Q: The target is cyclochlorotine biosynthesis protein O from Fusarium, and the binder is an 88-residue minibinder.

Target: MSEAVELVDFDFHHDFDVETKYRGPPTPELEKAWDKLWRFDPVPFPENKLSMVNRTGGFRNGEEKLARLGDVKANVTEDERGPVAANFEVFHQIHCLNYLRQYTWRDWYFNHPDKVVIPQDMLASDVGARIHADHCIDYLRTTLMCHGDTTPFFTIIDPSQSMGARGDFSAHHKCKNFGKLQDWNRKHGVKFGSFAEEDQ

Starting binder: MSERFVRSEVLEALGYVKDLSAVPDELLEEIRGMIKRAQSMLKEGKISEEEYKRAVRLAARLRREVERRKREGWTESSREELERIIRG

In silico complex, binder last:
């Protein structure tokens, strides 16, 4: 997993009026563009590195178990369970951001139901959808605080603005090469089933 | 088969909105259920894309009326209008 990390130089391009395939009202193309950013199969996680993330078999007093890549089959023996299933945090974080994007357009989806397939998450109850949104906000807050990006952004003097200035959100950053993270996951990912079917 | 027969058959199979006297939030839940079932039936090849579009457009009309009545006040005429939309 760490071998997929490469640092690259990247200029942000985030003027408020910039058009990208990730902005605007939902379309099938926009939904697909977002989906490609984060939807990946889980990967095997090394048993000997579980202690580095505090996830050896004793957490929660041993009352909870981690899913393993072999668990999707019925009648799996302990030997057949295979390695722990893991996902890169960044893909779950982008999934949360995508959920929030969809949530801000929720009424739009229902008012244009034949223009794009309404996401399953938007078909939850109003309360369930709001709770999911609250989870995503709080998780992203924690993630942003955890990493603490110290890249500076500046203020541009701009008399055309109501406050006489605007933020410069297009500064240079040093980033992980996101495409390499995606490529590594495509190479090592293993199809993983739903555990909900086993409970039903 | 006429368009009316196909529409009625699809609506009946979807099991949508069986009790128009239900409170607005329950009607909204039933409308969401109708959309979920239509998506599943389309994916499984049980309805055509045209039948799907008609079903979800009807769901959108019903949802807009329920939402409007929540804002303006729920009355007996609200239920009658929903019945007209379904029949129409």
């Amino acid at each position: 997993m760490s071998e997929a990390v490469e640092l690259v130089d990247f200029d942000f391009h985030h003027d408020f009026d910039v058009e990208t395939k990730y902005r605007g009202p939902p379309t099938p193309e926009l939904e697909k563009a977002w989906d490609k950013l984060w939807r990946f199969d889980p990967v095997p996680f090394p048993e000997n590195k579980l202690s580095m993330v505090n996830r050896t078999g004793g957490f929660r007093n041993g009352e909870e178990k981690l899913a393993r890549l072999g668990d999707v089959k019925a009648n799996v023996t302990e030997d057949e369970r295979g390695p722990v299933a893991a996902n890169f945090e960044v893909f779950h974080q982008i999934h949360c951001l995508n959920y929030l994007r969809q949530y801000t357009w929720r009424d739009w989806y229902f008012n244009h139901p034949d223009k794009v397939v309404i996401p399953q998450d938007m078909l939850a109850s109003d309360v369930g959808a709001r709770i999911h949104a609250d989870h995503c906000i709080d998780y992203l807050r924690t993630t942003l605080m955890c990493h603490g990006d110290t890249t500076p952004f500046f203020t541009i003097i701009d008399p055309s603005q109501s406050m006489g200035a605007r933020g410069d959100f297009s500064a240079h950053h040093k980033c992980k090469n996101f495409g390499k993270l995606q490529d590594w996951n495509r190479k090592h990912g293993v199809k993983f089933g739903s555990f909900a079917e086993e409970d039903q | 088969m006429s368009e009316r027969f196909v529409r009625s058959e699809v609506l009946e199979a979807l099991g949508y909105v069986k009790d128009l006297s239900a409170v607005p939030d329950e009607l909204l839940e039933e409308i969401r259920g109708m959309i979920k079932r239509a998506q599943s039936m389309l994916k499984e090849g049980k309805i055509s894309e045209e039948e799907y579009k008609r079903a979800v457009r009807l769901a959108a009309r019903l949802r807009r009326e329920v939402e409007r009545r929540k804002r303006e006040g729920w009355t007996e005429s609200s239920r009658e209008e929903l019945e007209r939309i379904i029949r129409g």

What is the site like?

A: It combines hydrophobic target residues (helical F110 and loop residues P113, V117, I118 and L123) with charged ones (R106, D107, D114 and D126). Binder helices 2 and 3 lie against it. All structures and binding effects here are model predictions, not experimental findings. Each variant is compared with the template, the best design so far.

Q: What does R57→N + A60→Y do to the starting binder?

A: It scores far below the start. In helix 3, binder R57 originally forms a salt bridge with target D114, and A60 rests against target P113. The variant has no reliable docked structure, so crowding by the bulky tyrosine is only a possibility.

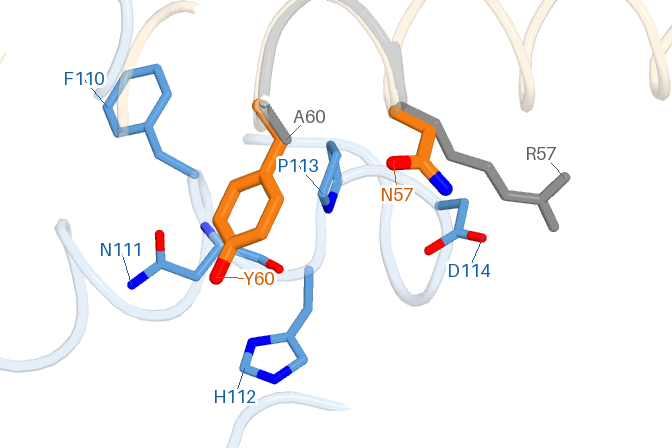
A60→Y + R57→N is overlaid on the earlier pose near target F110, N111, P113 and D114, with old side chains gray, new ones orange and target residues blue. Throughout, dashed lines are the polar contacts of just the one model drawn; the text counts only contacts that most of the models share.

Q: And R32→L + R64→K?

A: This variant is predicted to bind more tightly and becomes the template. In helix 2, binder L32 keeps the arginine's packing against target F110 and L123. It gives up a salt bridge to D126 and a hydrogen bond to the A124 backbone, but also removes a positive charge near target R106, so it may suit this greasy patch better. Binder position 64 only grazes target N111 either way. Meanwhile, binder I35 loses contact with target F110 and I118, and binder R63 leaves D107 and sits near R106.

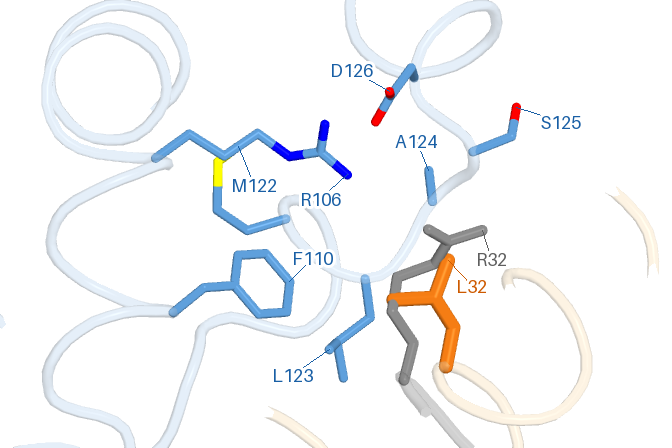
R32→L is shown with target R106, F110, L123, A124 and D126.

Q: What about E30→N + E67→S?

A: It scores above the template, and both substitutions carry forward. Binder position 30, in helix 2, makes no lasting target contact. Binder E67, in helix 3, lies near the similarly negative target D126, so neutral serine plausibly relieves repulsion without adding a contact. Binder I35 also regains target F110.

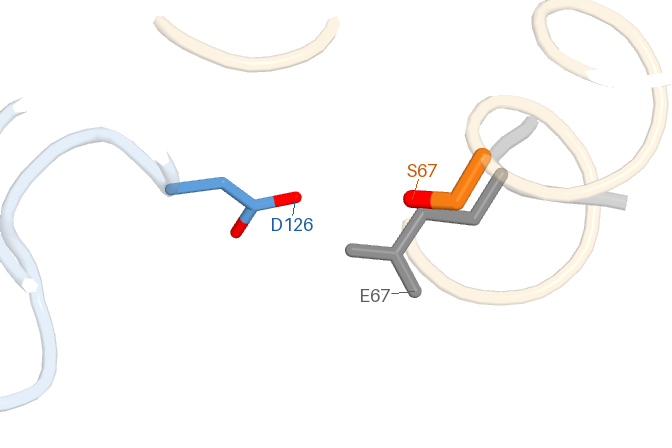
E67→S is shown beside target D126.

Q: How does I35→S + Y52→F + V56→P fare?

A: It is predicted to bind far more weakly. In the template, I35 packs against target F110 and L123, V56 meets target P113, and Y52 just brushes that loop. The variant cannot be placed with confidence. Serine may sacrifice hydrophobic packing, and proline may distort helix 3.

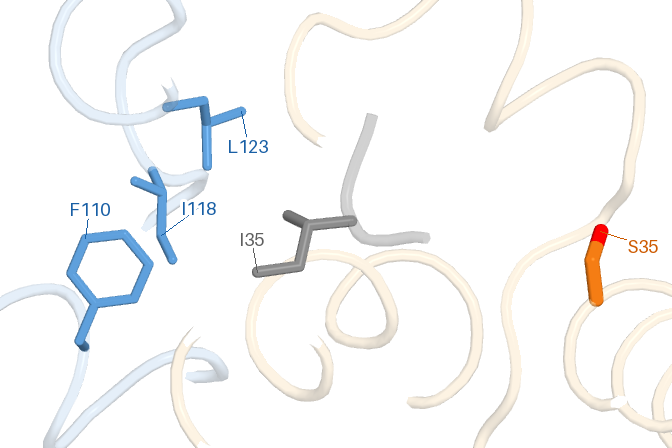
I35→S is overlaid on the earlier pose beside target F110, I118 and L123.

Q: What happens with L32→Y + Y52→F + K53→M + R63→A?

A: The variant scores far below the template, with no dependable binding arrangement. It alters binder L32 on the hydrophobic patch, K53 against target D114, and R63, which now touches target F110 and pairs with D126. Tyrosine could be too large or alanine too small, but the effects cannot be separated.

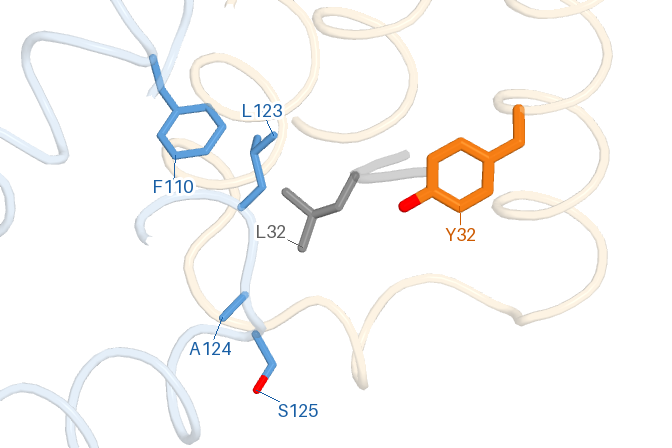
L32→Y is overlaid on the earlier pose near target F110, L123, A124 and S125.

Q: And Y52→I + R63→S?

A: This pair is also predicted to bind much more weakly, and its placement is uncertain. Serine is probably too short to replace binder R63 against target F110 and D126. Binder Y52 hardly meets the target, though it could matter to the binder's own fold.

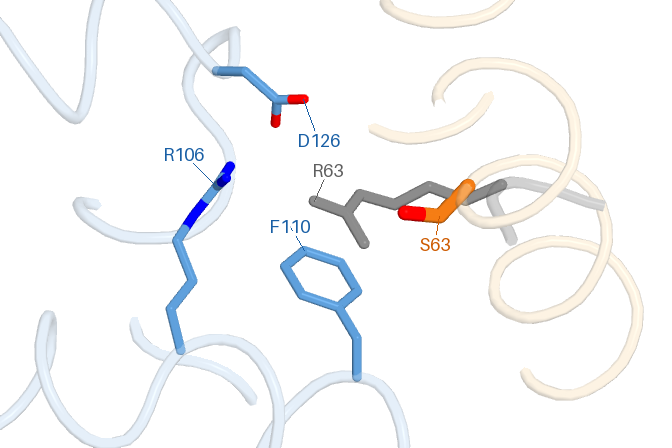
R63→S is overlaid on the earlier pose with target R106, F110 and D126.

Q: What does V6→I + L32→R + Q39→K give?

A: A design that scores far below the template and has no trustworthy pose. Binder Q39, in helix 2, normally lies against target V117 and hydrogen-bonds to Q120 and the I118 backbone. Its amide can both donate and accept hydrogen bonds, whereas lysine only donates. Binder R32 may also bring positive charge back near target R106. Binder V6, in a loop, has no stable target contact.

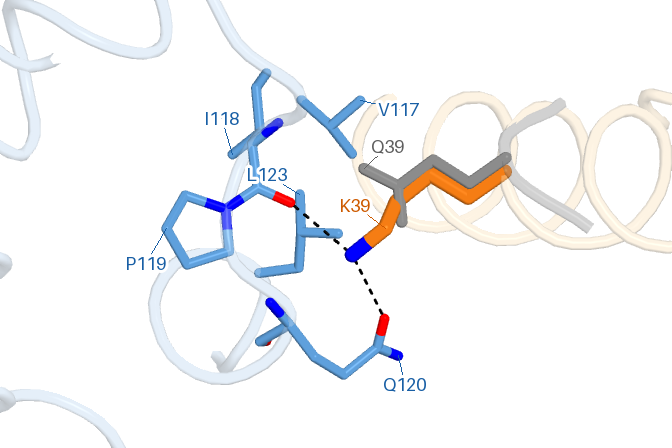
Q39→K is shown with target V117, I118, P119, Q120 and L123.

Q: How about L32→I + A60→Y?

A: It is predicted to bind far more weakly, with no clear docking position. Isoleucine branches nearer the backbone than leucine and may fit target F110 and L123 differently. Both variants containing A60→Y do poorly, suggesting little room beside target P113, although neither isolates that substitution.

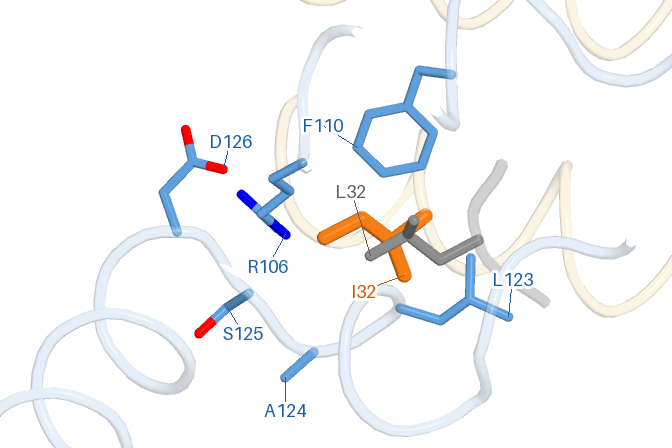
L32→I is shown with target R106, F110, L123 and A124.

Q: What comes of E29→D + L42→R + R63→F?

A: It scores above the template and replaces it. Binder F63 keeps the contact with target F110, shedding both the salt bridge to D126 and the like charge near R106. Packing one aromatic ring against another without that repulsion is a plausible benefit. Elsewhere, binder L32 reaches target A124, K36 hydrogen-bonds to the target L123 backbone, and A60 gains target F110 as I35 loses it. Binder positions 29 and 42, in helix 2, make no persistent target contact.

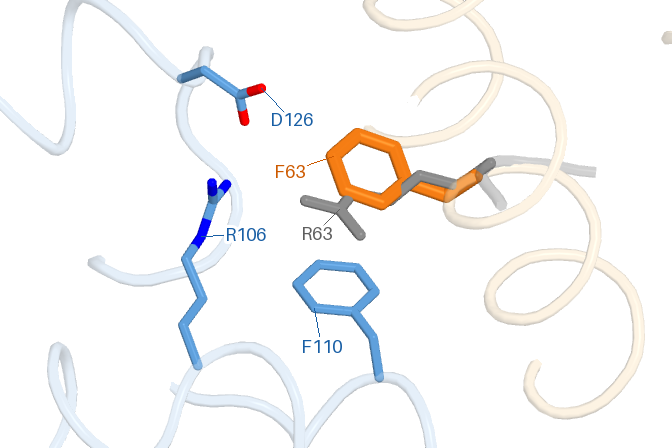
R63→F is shown with target R106, F110 and D126.

Q: And K36→I + F63→L?

A: The pair is predicted to bind much more weakly, and no reliable complex emerges. Binder K36 packs along target L123 and bonds to its backbone, a bond that isoleucine's side chain cannot make. Leucine at binder position 63 stays hydrophobic but offers target F110 no ring. Either loss could matter.

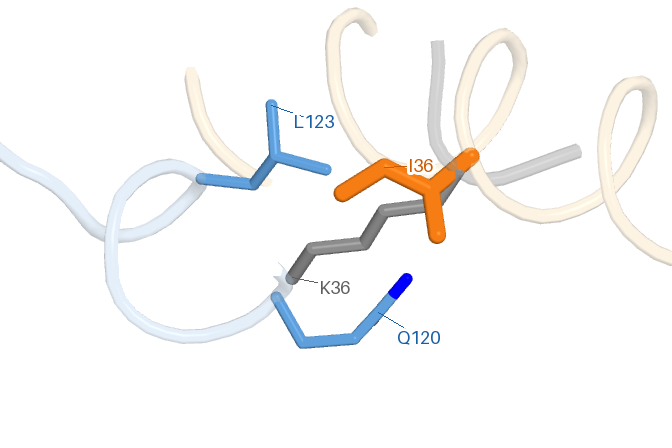
K36→I is overlaid on the earlier pose near target Q120 and L123.

Q: What about restoring arginines with L32→R + F63→R?

A: That scores far below the template. Binder R32 hydrogen-bonds to the target A124 backbone and touches S125, but leaves F110 and approaches positive R106. Binder R63 still meets target F110 and forms a salt bridge with D107. Binder K36 loses its backbone bond, and A60 and K64 lose target F110. The new polar contacts apparently do not compensate.

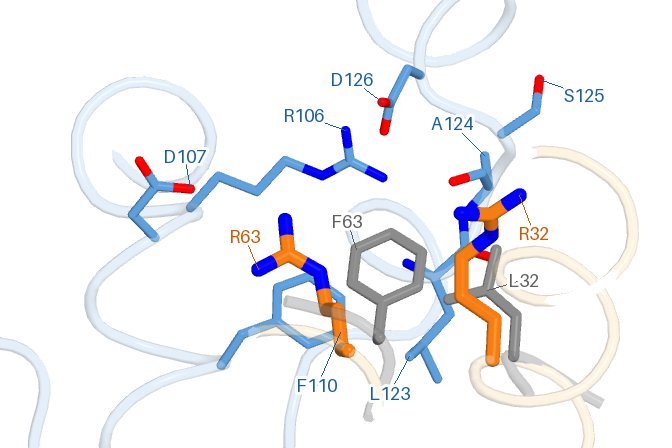
L32→R + F63→R is shown with target R106, D107, F110, L123 and A124.

Q: How does Q39→G + R57→N + A60→M compare?

A: It is predicted to bind far more weakly, and its pose is unresolved. Glycine removes the binder amide that bonds to target I118 and Q120, and may loosen helix 2. Asparagine cannot keep the salt bridge to target D114, and methionine may crowd target F110 and P113. No single cause is established.

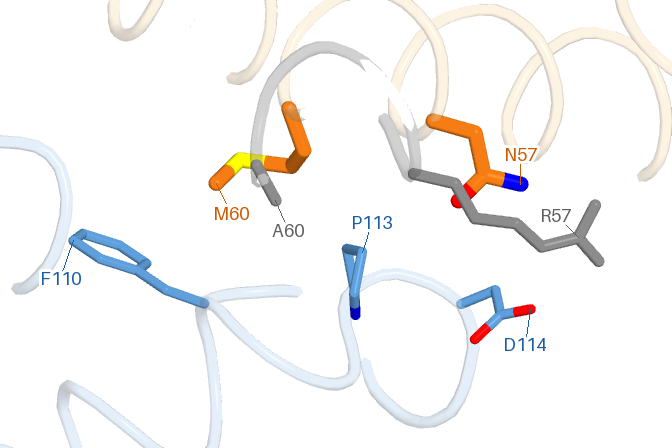
A60→M + R57→N is shown with target F110, P113 and D114.

Q: And L32→V + K53→Y + F63→V + K64→Y?

A: This one scores far below the template, without a convincing docked structure. Binder L32, F63 and K64 all touch target F110 in the template, where K64 also hydrogen-bonds to target N111 and K53 meets target D114. The valines may fall short of F110, while the tyrosines may fit poorly where flexible lysines sit.

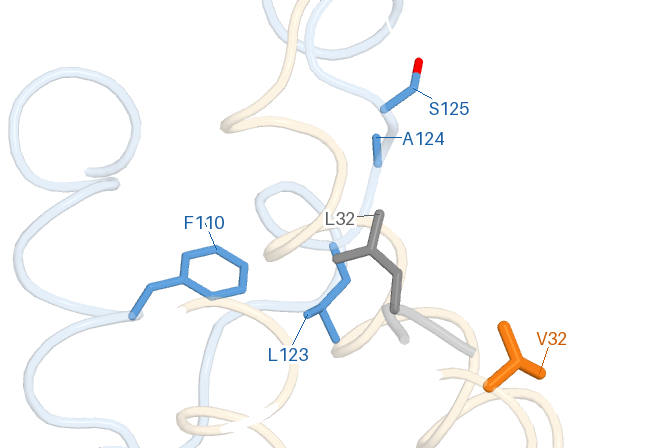
L32→V is overlaid on the earlier pose beside target F110, L123, A124 and S125.

Q: What does L32→R + F63→R + K64→R do?

A: It is predicted to bind much more weakly. Binder R32 keeps target F110 this time, bonds to the A124 backbone and pairs with D126, while binder R63 pairs with target D107. However, R32 again sits near target R106, R64 only skims target N111, K36 loses its backbone bond and A60 loses target F110. The preceding double-arginine variant already does poorly, so K64→R is not needed to explain the drop.

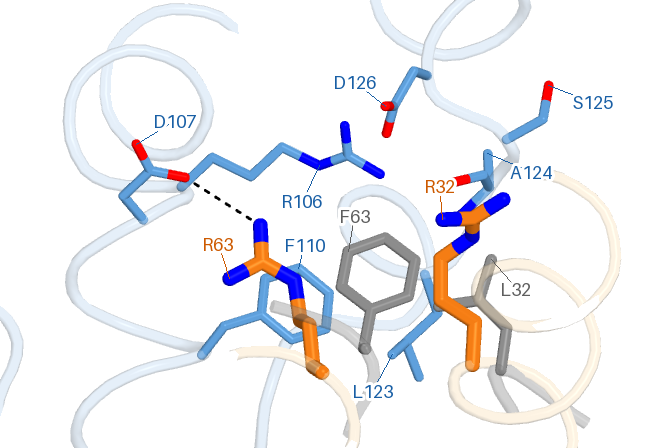
L32→R + F63→R is shown with target R106, D107, F110, A124 and D126.

Q: What about S8→E + Y16→F + R57→I + S67→K?

A: It scores above the template and takes its place. Binder I57 still packs against target D114, so the lost salt bridge appears dispensable here. Binder K67 forms a salt bridge with target D126 where serine has no steady contact, which may outweigh its closeness to R106. Binder positions 8, in helix 1, and 16, in a loop, do not consistently touch the target. No substitution can take sole credit.

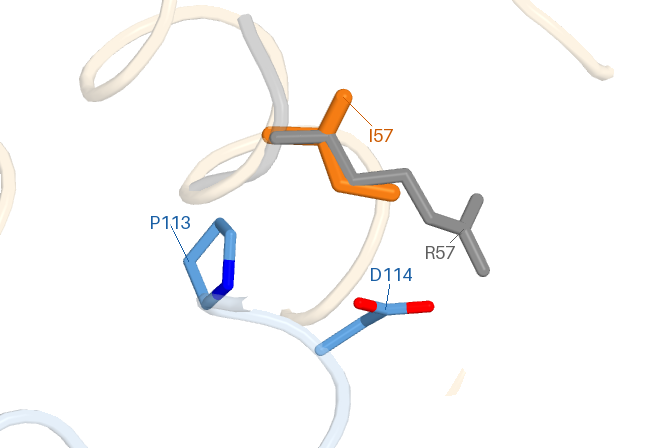
R57→I is shown with target P113 and D114.

Q: Which design is best overall?

A: This latest template, which scores far above the start and has a confidently predicted interface. It carries S8→E + Y16→F + E29→D + E30→N + R32→L + L42→R + R57→I + R63→F + R64→K + E67→K.

Final binder: MSERFVREEVLEALGFVKDLSAVPDELLDNILGMIKRAQSMRKEGKISEEEYKRAVILAARLFKEVKRRKREGWTESSREELERIIRG

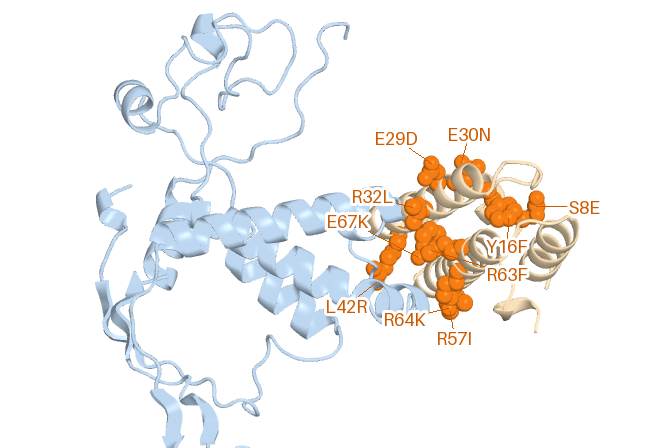
The final complex is shown with the target pale blue, the binder pale orange and side chains that differ from the start as orange spheres.

Q: What does this target want from a binder?

A: The predictions favor hydrophobic cover for target F110, I118 and L123, supplied by binder L32, I35 and aromatic F63, with compact V56 and A60 against target P113. Around that core, they favor hydrogen bonds from binder Q39 to target I118 and Q120, from K36 to target L123 and from K64 to target N111. Binder K53 and I57 pack against target D114, and position 67 seems better neutral or positive than acidic beside target D126.

They disfavor arginines at binder positions 32 and 63 together, even when salt bridges form. Bulk at 60, proline at 56, small side chains at 35 or 63, and replacing K36 or Q39 also look risky, though each is seen only alongside other substitutions.